The target is a bacterial cupin type-2 domain-containing protein.

Target sequence: MPFKHQVLTDPIKGDVYEFLETAQDSQGERVSIKMTVKTKGQLVPMHLHMLQDEHFTVLSGQLTVLHEGKSQVLQAGDSIVLAKNQVHNHFNNHDEPVEFIQTVSPALDFDYFIENLINYTIDHQVKGGKFGLIQQLVTSKYIASKSYVAGIPIPVQNFLMNVVGPIAKLFGVKALYAEYCGINK

Starting minibinder: MSLEFLLKIYYALKNDPKEFIKPIKEFLEQIYKDFGGNGDKKEFLKAKKKAIKKAEKFLKEYRKQ

Structure prediction before any mutation:
Amino acid sequence: MPFKHQVLTDPIKGDVYEFLETAQDSQGERVSIKMTVKTKGQLVPMHLHMLQDEHFTVLSGQLTVLHEGKSQVLQAGDSIVLAKNQVHNHFNNHDEPVEFIQTVSPALDFDYFIENLINYTIDHQVKGGKFGLIQQLVTSKYIASKSYVAGIPIPVQNFLMNVVGPIAKLFGVKALYAEYCGINK
Amino acid sequence: MSLEFLLKIYYALKNDPKEFIKPIKEFLEQIYKDFGGNGDKKEFLKAKKKAIKKAEKFLKEYRKQ
């Protein structure tokens, strides 16, 4: 189970995640994560969250936000709400690290997802890192925090999840792994 | 999810229907190769056959539009 002040570091992107408020802390209302991002560039494709809003508050540095075709640079003290079903991205586009708080509402399983994603990445990087796409399809099909890549129709994405997910799960691939819960990495 | 893989599948669905089934079949075989030591090959082959039928049905329905 994710816990307040748990710190996770993505070994590929270099991002640092600190849980400020977990789903358990907020009784399911939200998850708040302090992010530190030093790696420059758009490392995640444009996407949407079907069931959750996101709120970003910049603490230091500059956060670049792409939101439904527009680009915005947030400075320390600035905030933005990205509503559910709005296509967006956020990233560091500057040489200095950016530090911000990301709050996702409602919480659903978002904190478990982030914890699993980071610990899965660490574990599979060490063990040979070859299952990224298969794992992503299973996770996307079975988690509550539904997310879709922009630019490809949702029915096509759901089709791939519905074909691949059950077969991969039959052979032991899980959406979330209990062994990754509650681990500081 | 890999944007590159999604775009490949979506391009085939739109423009080259004969190339839609092939990468899906290859991806299912990769699942068995990577994870199948934990499972029955007969069960995998049944699930794969069912998945390919779903892919063929999806292709047919998509192209009616």

Every structure and binding outcome here comes from computation, and none has been measured.

## Mutant 1

Do p.Ile24Phe, p.Gly36Ile and p.Lys48Val reduce the binder's predicted affinity for the target?

Yes, sharply, so the starting design remains the incumbent, the best so far. Its Ile24, in helix 2, rests on target Phe159, while loop residue Gly36 and helix 3's Lys48 only graze target Phe171 and Ile167, respectively. The mutant cannot be placed reliably on the target. Added bulk or a stiffer loop could be responsible.

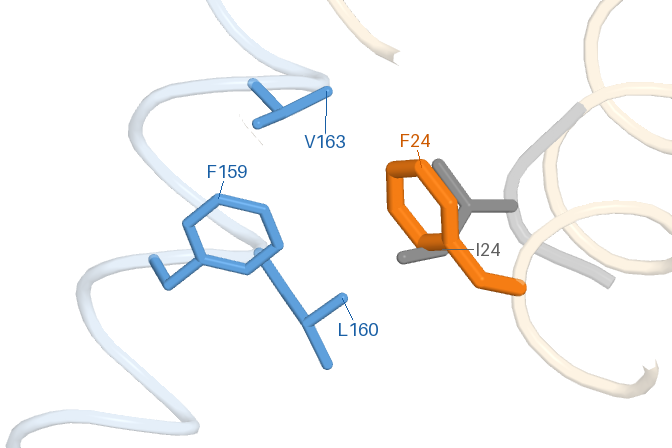
The p.Ile24Phe swap near target Phe159, Leu160 and Val163, with the old side chain gray, the new one orange and target residues blue. In every panel, a dashed line is a polar contact in that particular model; the text goes by what most predictions agree on, which may be fewer bonds.

## Mutant 2

Would you call p.Ala47Ile with p.Phe58Val a gain or a loss for binding?

Seemingly a heavy loss, as predicted against the incumbent. In helix 3, Ala47 meets target Ile167, and Phe58 covers target Pro155, Val156 and Phe159. No dependable complex emerges. Isoleucine may crowd the first site, or valine may underfill the second.

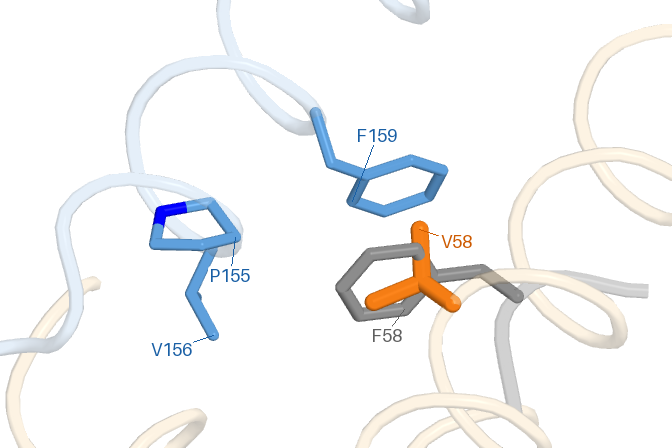
The p.Phe58Val swap beside target Pro155, Val156 and Phe159.

## Mutant 3

Do p.Asn38Leu, p.Gly39Tyr and p.Phe58Val favour binding or disfavour it?

They strongly disfavour it in the prediction, and the incumbent stays. Binder loop residues Asn38 and Gly39 have no lasting target contact to lose, yet the mutant's placement is again uncertain. Losing the Phe58 ring is the shared suspect, though the loop swaps could also disturb the fold.

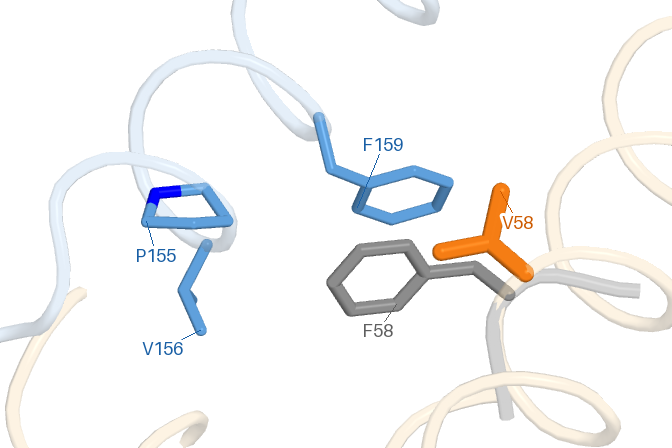
The p.Phe58Val swap laid onto the incumbent's pose, with target Pro155, Val156 and Phe159.

## Mutant 4

Do p.Met1Ser, p.Tyr32Trp and p.Tyr62Trp enhance binding to the target?

Yes, they enhance predicted binding, and all enter the incumbent. Ser1 gives up Met1's contacts with target Gln136, Leu137 and Met161, while the neighbouring Ser2 makes a new hydrogen bond to Gln136. In helix 2, Trp32 keeps tyrosine's contact with target Phe171. In helix 3, Trp62 reaches target Pro153 and Val156, where tyrosine had no steady partner. Binder Leu13 also settles against Val156. Better cover of this nonpolar patch may explain the gain, though no swap is tested alone.

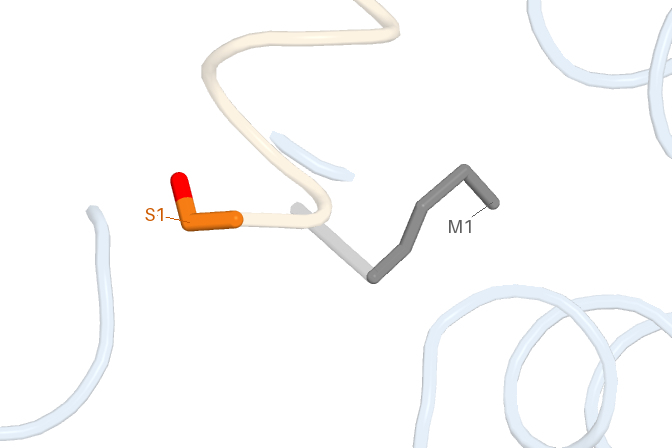
The p.Met1Ser swap, with the old binder laid onto the new pose and no target residue close enough to draw.

## Mutant 5

Do p.Glu43Leu and p.Ala51Gly render the binder less effective?

No, it is predicted to be more effective, and both helix 3 swaps are kept. Leu43 brushes target Leu170 and Phe171, a greasy spot the incumbent's glutamate does not steadily reach. Gly51, like alanine, just skims target Val163 and Ile167. Binder Leu28 and Lys54 gain contact with Val163, and Gln30 with target Ile134, so the helices may be seating more closely.

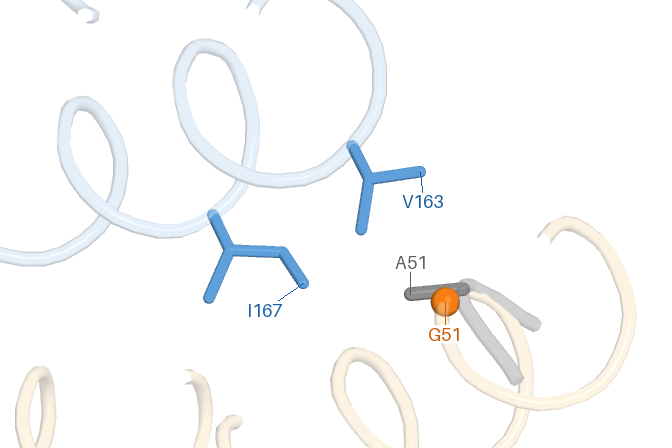
The p.Ala51Gly swap opposite target Val163 and Ile167.

## Mutant 6

Do p.Leu13Asn and p.Lys48His lower affinity for the target?

Yes, predicted affinity falls steeply, and neither is kept. Leu13, in helix 1, lies against target Val156, whereas Lys48 hardly reaches target Ile167. The mutant has no trustworthy pose, but polar asparagine is plausibly a poor partner for valine.

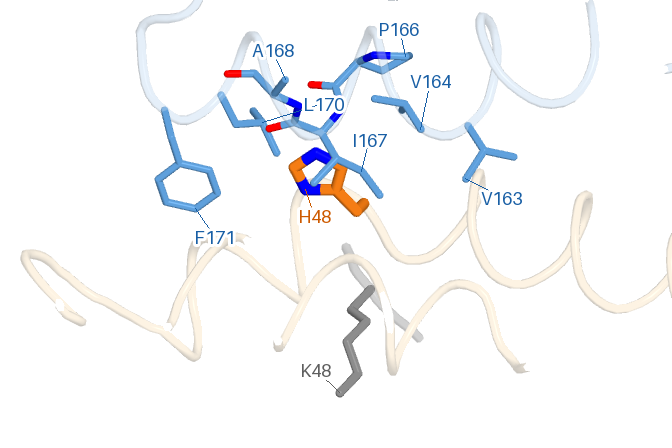
The p.Lys48His swap laid onto the incumbent's pose, near target residues including Val163, Ile167 and Phe171.

## Mutant 7

Is the combination of p.Leu6Tyr, p.Leu28Ser and p.Ile31Val a gain or a loss?

A large predicted loss, so the incumbent holds. In helix 1, Tyr6 keeps leucine's contacts with target Ile152 and Leu160 and adds Leu137, Val149 and Gln157. In helix 2, however, Ser28 loses target Val163 and nearly loses Ile167, while Val31 falls short of target Val164. The thinner packing there may outweigh anything tyrosine offers.

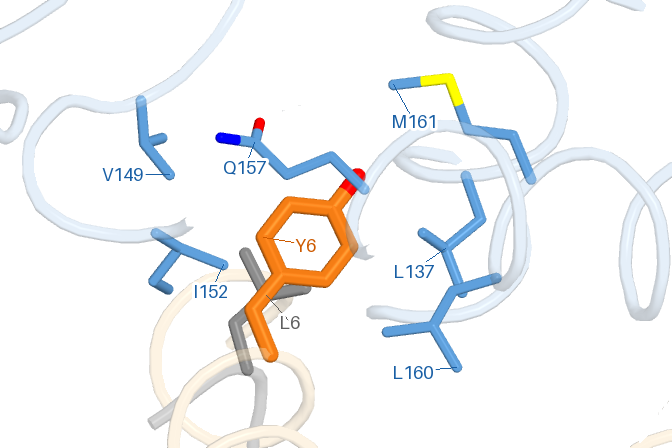
The p.Leu6Tyr swap among target Leu137, Val149, Ile152, Gln157, Leu160 and Met161.

## Mutant 8

Do p.Ser2His and p.Phe35Leu help binding or hinder it?

Neither, the prediction suggests, and the incumbent is unchanged. His2 trades the hydrogen bond to target Gln136 for contact with target Leu133 and Leu137. Leu35, in helix 2, keeps target Val173 but exchanges Ile134 for Ala168 and Phe171. These trades may roughly cancel.

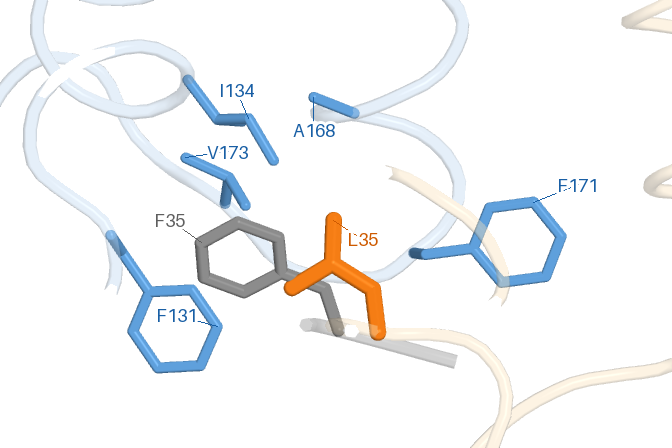
The p.Phe35Leu swap near target Phe131, Ile134, Ala168, Phe171 and Val173.

## Mutant 9

Do p.Leu13Pro, p.Phe35Leu and p.Leu43Gly improve binding?

No, they greatly reduce modelled binding and are dropped. Pro13 loses target Val156, Leu35 leaves target Ile134 and Val173 for Phe171, and Gly43 retains only a faint touch on target Leu170. Binder Ser2 and Leu7 also lose their contacts. Since Leu35 was tolerated in mutant 8, suspicion falls on proline and glycine, both of which can destabilise helices.

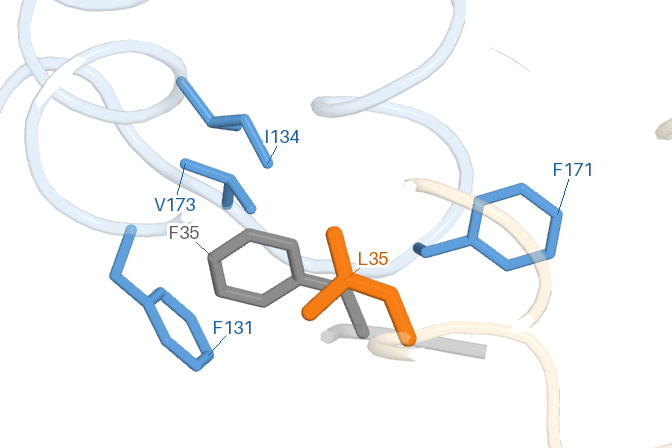
The p.Phe35Leu swap beside target Phe131, Ile134, Phe171 and Val173.

## Mutant 10

Do p.Tyr10Phe, p.Asp34Ala and p.Phe58Leu make the binder less effective?

Yes, far less in the prediction, so none is retained. The incumbent's Tyr10, in helix 1, lies over target Ile152 and Pro153, and its Asp34, in helix 2, grazes target Ile134. No reliable pose shows what goes wrong, but Phe58 has again lost its ring opposite target Phe159.

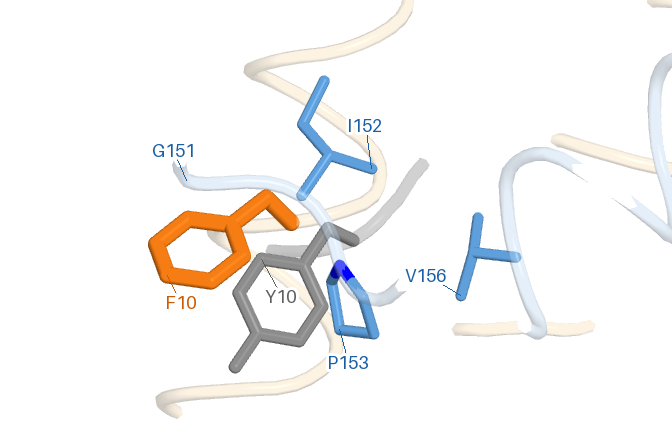
The p.Tyr10Phe swap by target Gly151, Ile152, Pro153 and Val156.

## Mutant 11

Do p.Ser2Glu, p.Leu7Met and p.Lys54Arg reduce the binder's affinity?

No, predicted affinity is about the same, and the incumbent stays. Glu2 exchanges the bond to target Gln136 for contact with target Leu133 and Leu137. Met7 meets target Ile152 as leucine does. Arg54 keeps target Val163 and adds a hydrogen bond to the backbone of target Asn162, with no evident net benefit.

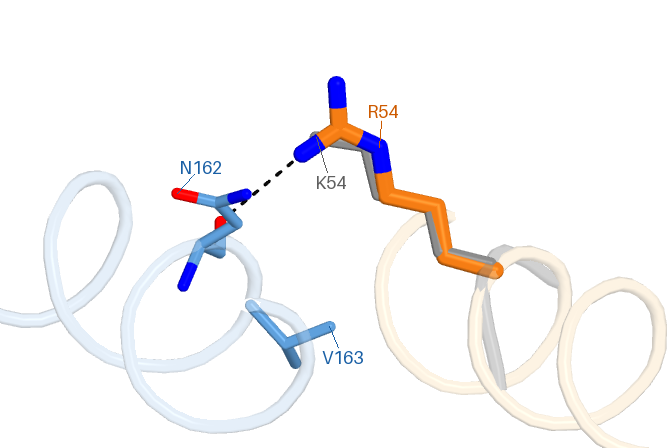
The p.Lys54Arg swap next to target Asn162 and Val163.

## Mutant 12

In your view, do p.Ile24Met, p.Phe27Leu and p.Phe35Ala amount to a gain or a loss?

Seemingly a gain by prediction, and these helix 2 swaps join the incumbent. Flexible Met24 keeps target Phe159 and extends to Leu160. Leu27 holds target Leu133, Leu137 and Val164 but releases Ile134. Ala35 gives up Ile134 and Val173 and merely brushes target Phe171, against which binder Leu43 now sits firmly. Binder Leu6 shifts from target Ile152 to Leu133. Shedding bulky rings may let the surfaces fit better, though the credit cannot be divided.

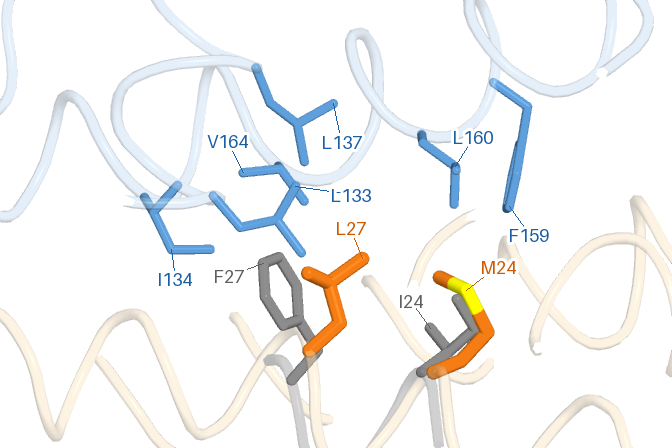
The p.Phe27Leu and p.Ile24Met swaps against target Leu133, Ile134, Leu137, Phe159, Leu160 and Val164.

## Mutant 13

Is binding favoured or disfavoured by p.Leu6Gln and p.Leu27Phe?

Strongly disfavoured, the prediction says, and both are discarded. Gln6 leaves target Leu133 for Leu160, putting a polar amide against a greasy surface. Phe27 regains target Ile134, while binder Ile31 loses target Val164. Earlier incumbents carried Phe27, so glutamine seems the likelier cause, although the ring may fit less well now.

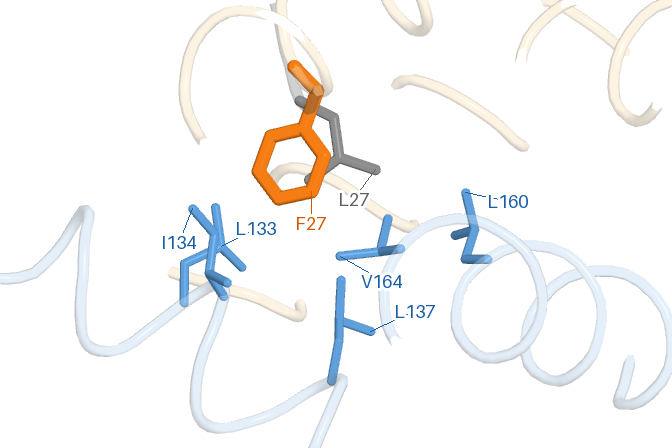
The p.Leu27Phe swap among target Leu133, Ile134, Leu137, Leu160 and Val164.

## Mutant 14

Do p.Leu13Val, p.Lys18Pro and p.Lys54Ala strengthen binding?

No, predicted binding weakens, and the incumbent stands. The shorter Val13 loses its hold on target Val156. Ala54 only skims target Phe159 and Val163, where lysine's long stem lay against Val163. Binder loop position 18 makes no steady contact either way. The shortened side chains probably leave gaps.

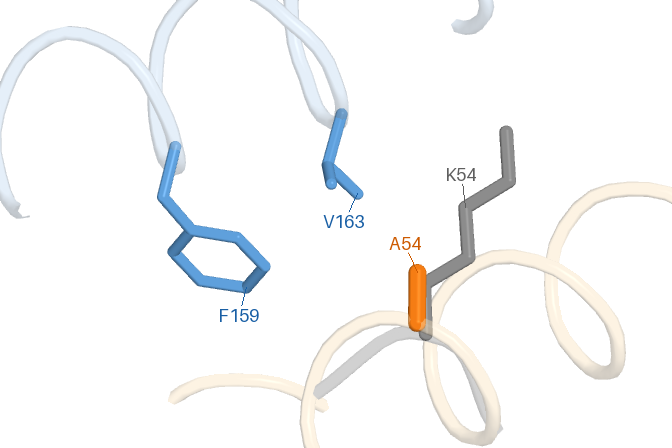
The p.Lys54Ala swap opposite target Phe159 and Val163.

## Mutant 15

Do p.Ile31Ala and p.Trp62Phe leave the binder less effective?

Yes, less effective as modelled, so neither is kept. Ala31 retains target Ile134 and Ala168 but loses Val164, Ile167 and Phe171. Phe62 lacks tryptophan's steady contact with target Val156. Both swaps remove nonpolar surface, and either could account for the decline.

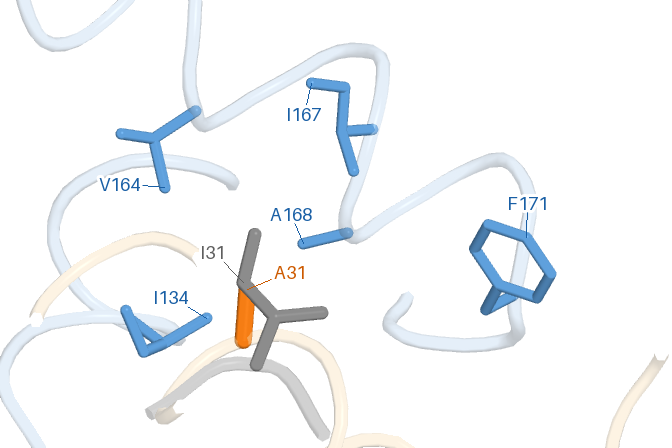
The p.Ile31Ala swap facing target Ile134, Val164, Ile167, Ala168 and Phe171.

## Mutant 16

Do p.Leu13Met, p.Ile31Leu and p.Phe58Leu reduce affinity for the target?

Yes, predicted affinity drops markedly, and the incumbent remains. Met13 preserves the contact with target Val156, but Leu31 loses target Val164 and Phe171, and Leu58 keeps target Phe159 while losing Val156. Every swap is hydrophobic, which suggests that shape matters as well as greasiness.

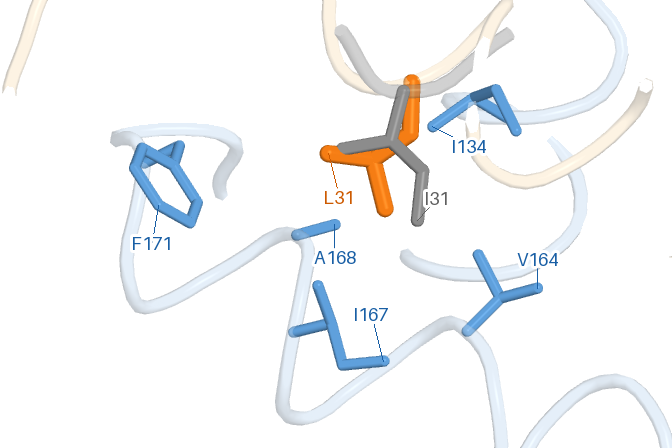
The p.Ile31Leu swap near target Ile134, Val164, Ile167, Ala168 and Phe171.

## What the target wants

The best design is mutant 12, which also carries the swaps of mutants 4 and 5. It has a confidently modelled interface and is predicted to bind far better than the starting design.

Final binder: SSLEFLLKIYYALKNDPKEFIKPMKELLEQIWKDAGGNGDKKLFLKAKKKGIKKAEKFLKEWRKQ

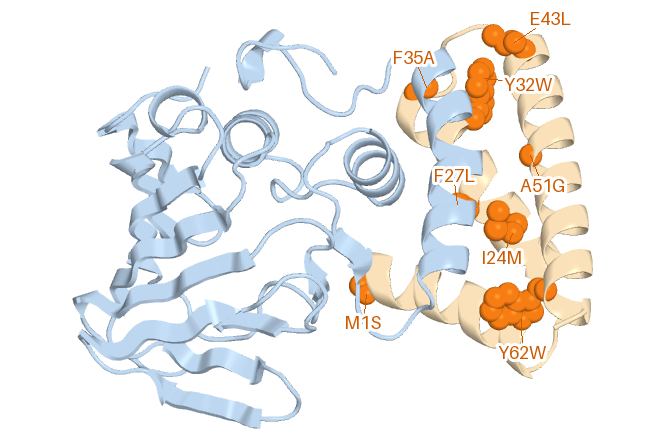
The whole final complex, with the target pale blue, the binder pale orange and side chains that differ from the start as orange spheres.

The predictions favour close-fitting nonpolar side chains over the target's hydrophobic, largely helical face. They favour binder Ile31 among target Ile134, Val164, Ile167, Ala168 and Phe171, Phe58 over target Val156 and Phe159, and Leu13 and Trp62 against Val156. Every mutant replacing Leu13, Ile31 or Phe58 fares worse, though always with other swaps present.

Around these, the favoured binder sets Leu6 and Leu27 against target Leu133, Tyr10 over Ile152 and Pro153, Met24 across Phe159 and Leu160, Leu28 and Lys54 against Val163, and Trp32 and Leu43 against Phe171. It keeps small residues at its positions 35, 47 and 51, while positions 2 and 7 appear more forgiving.

The predictions argue against polar residues at binder positions 6, 13 and 28, proline in helix 1, and trimming or reshaping the central hydrophobic side chains. An extra contact or hydrogen bond does not by itself ensure better predicted binding.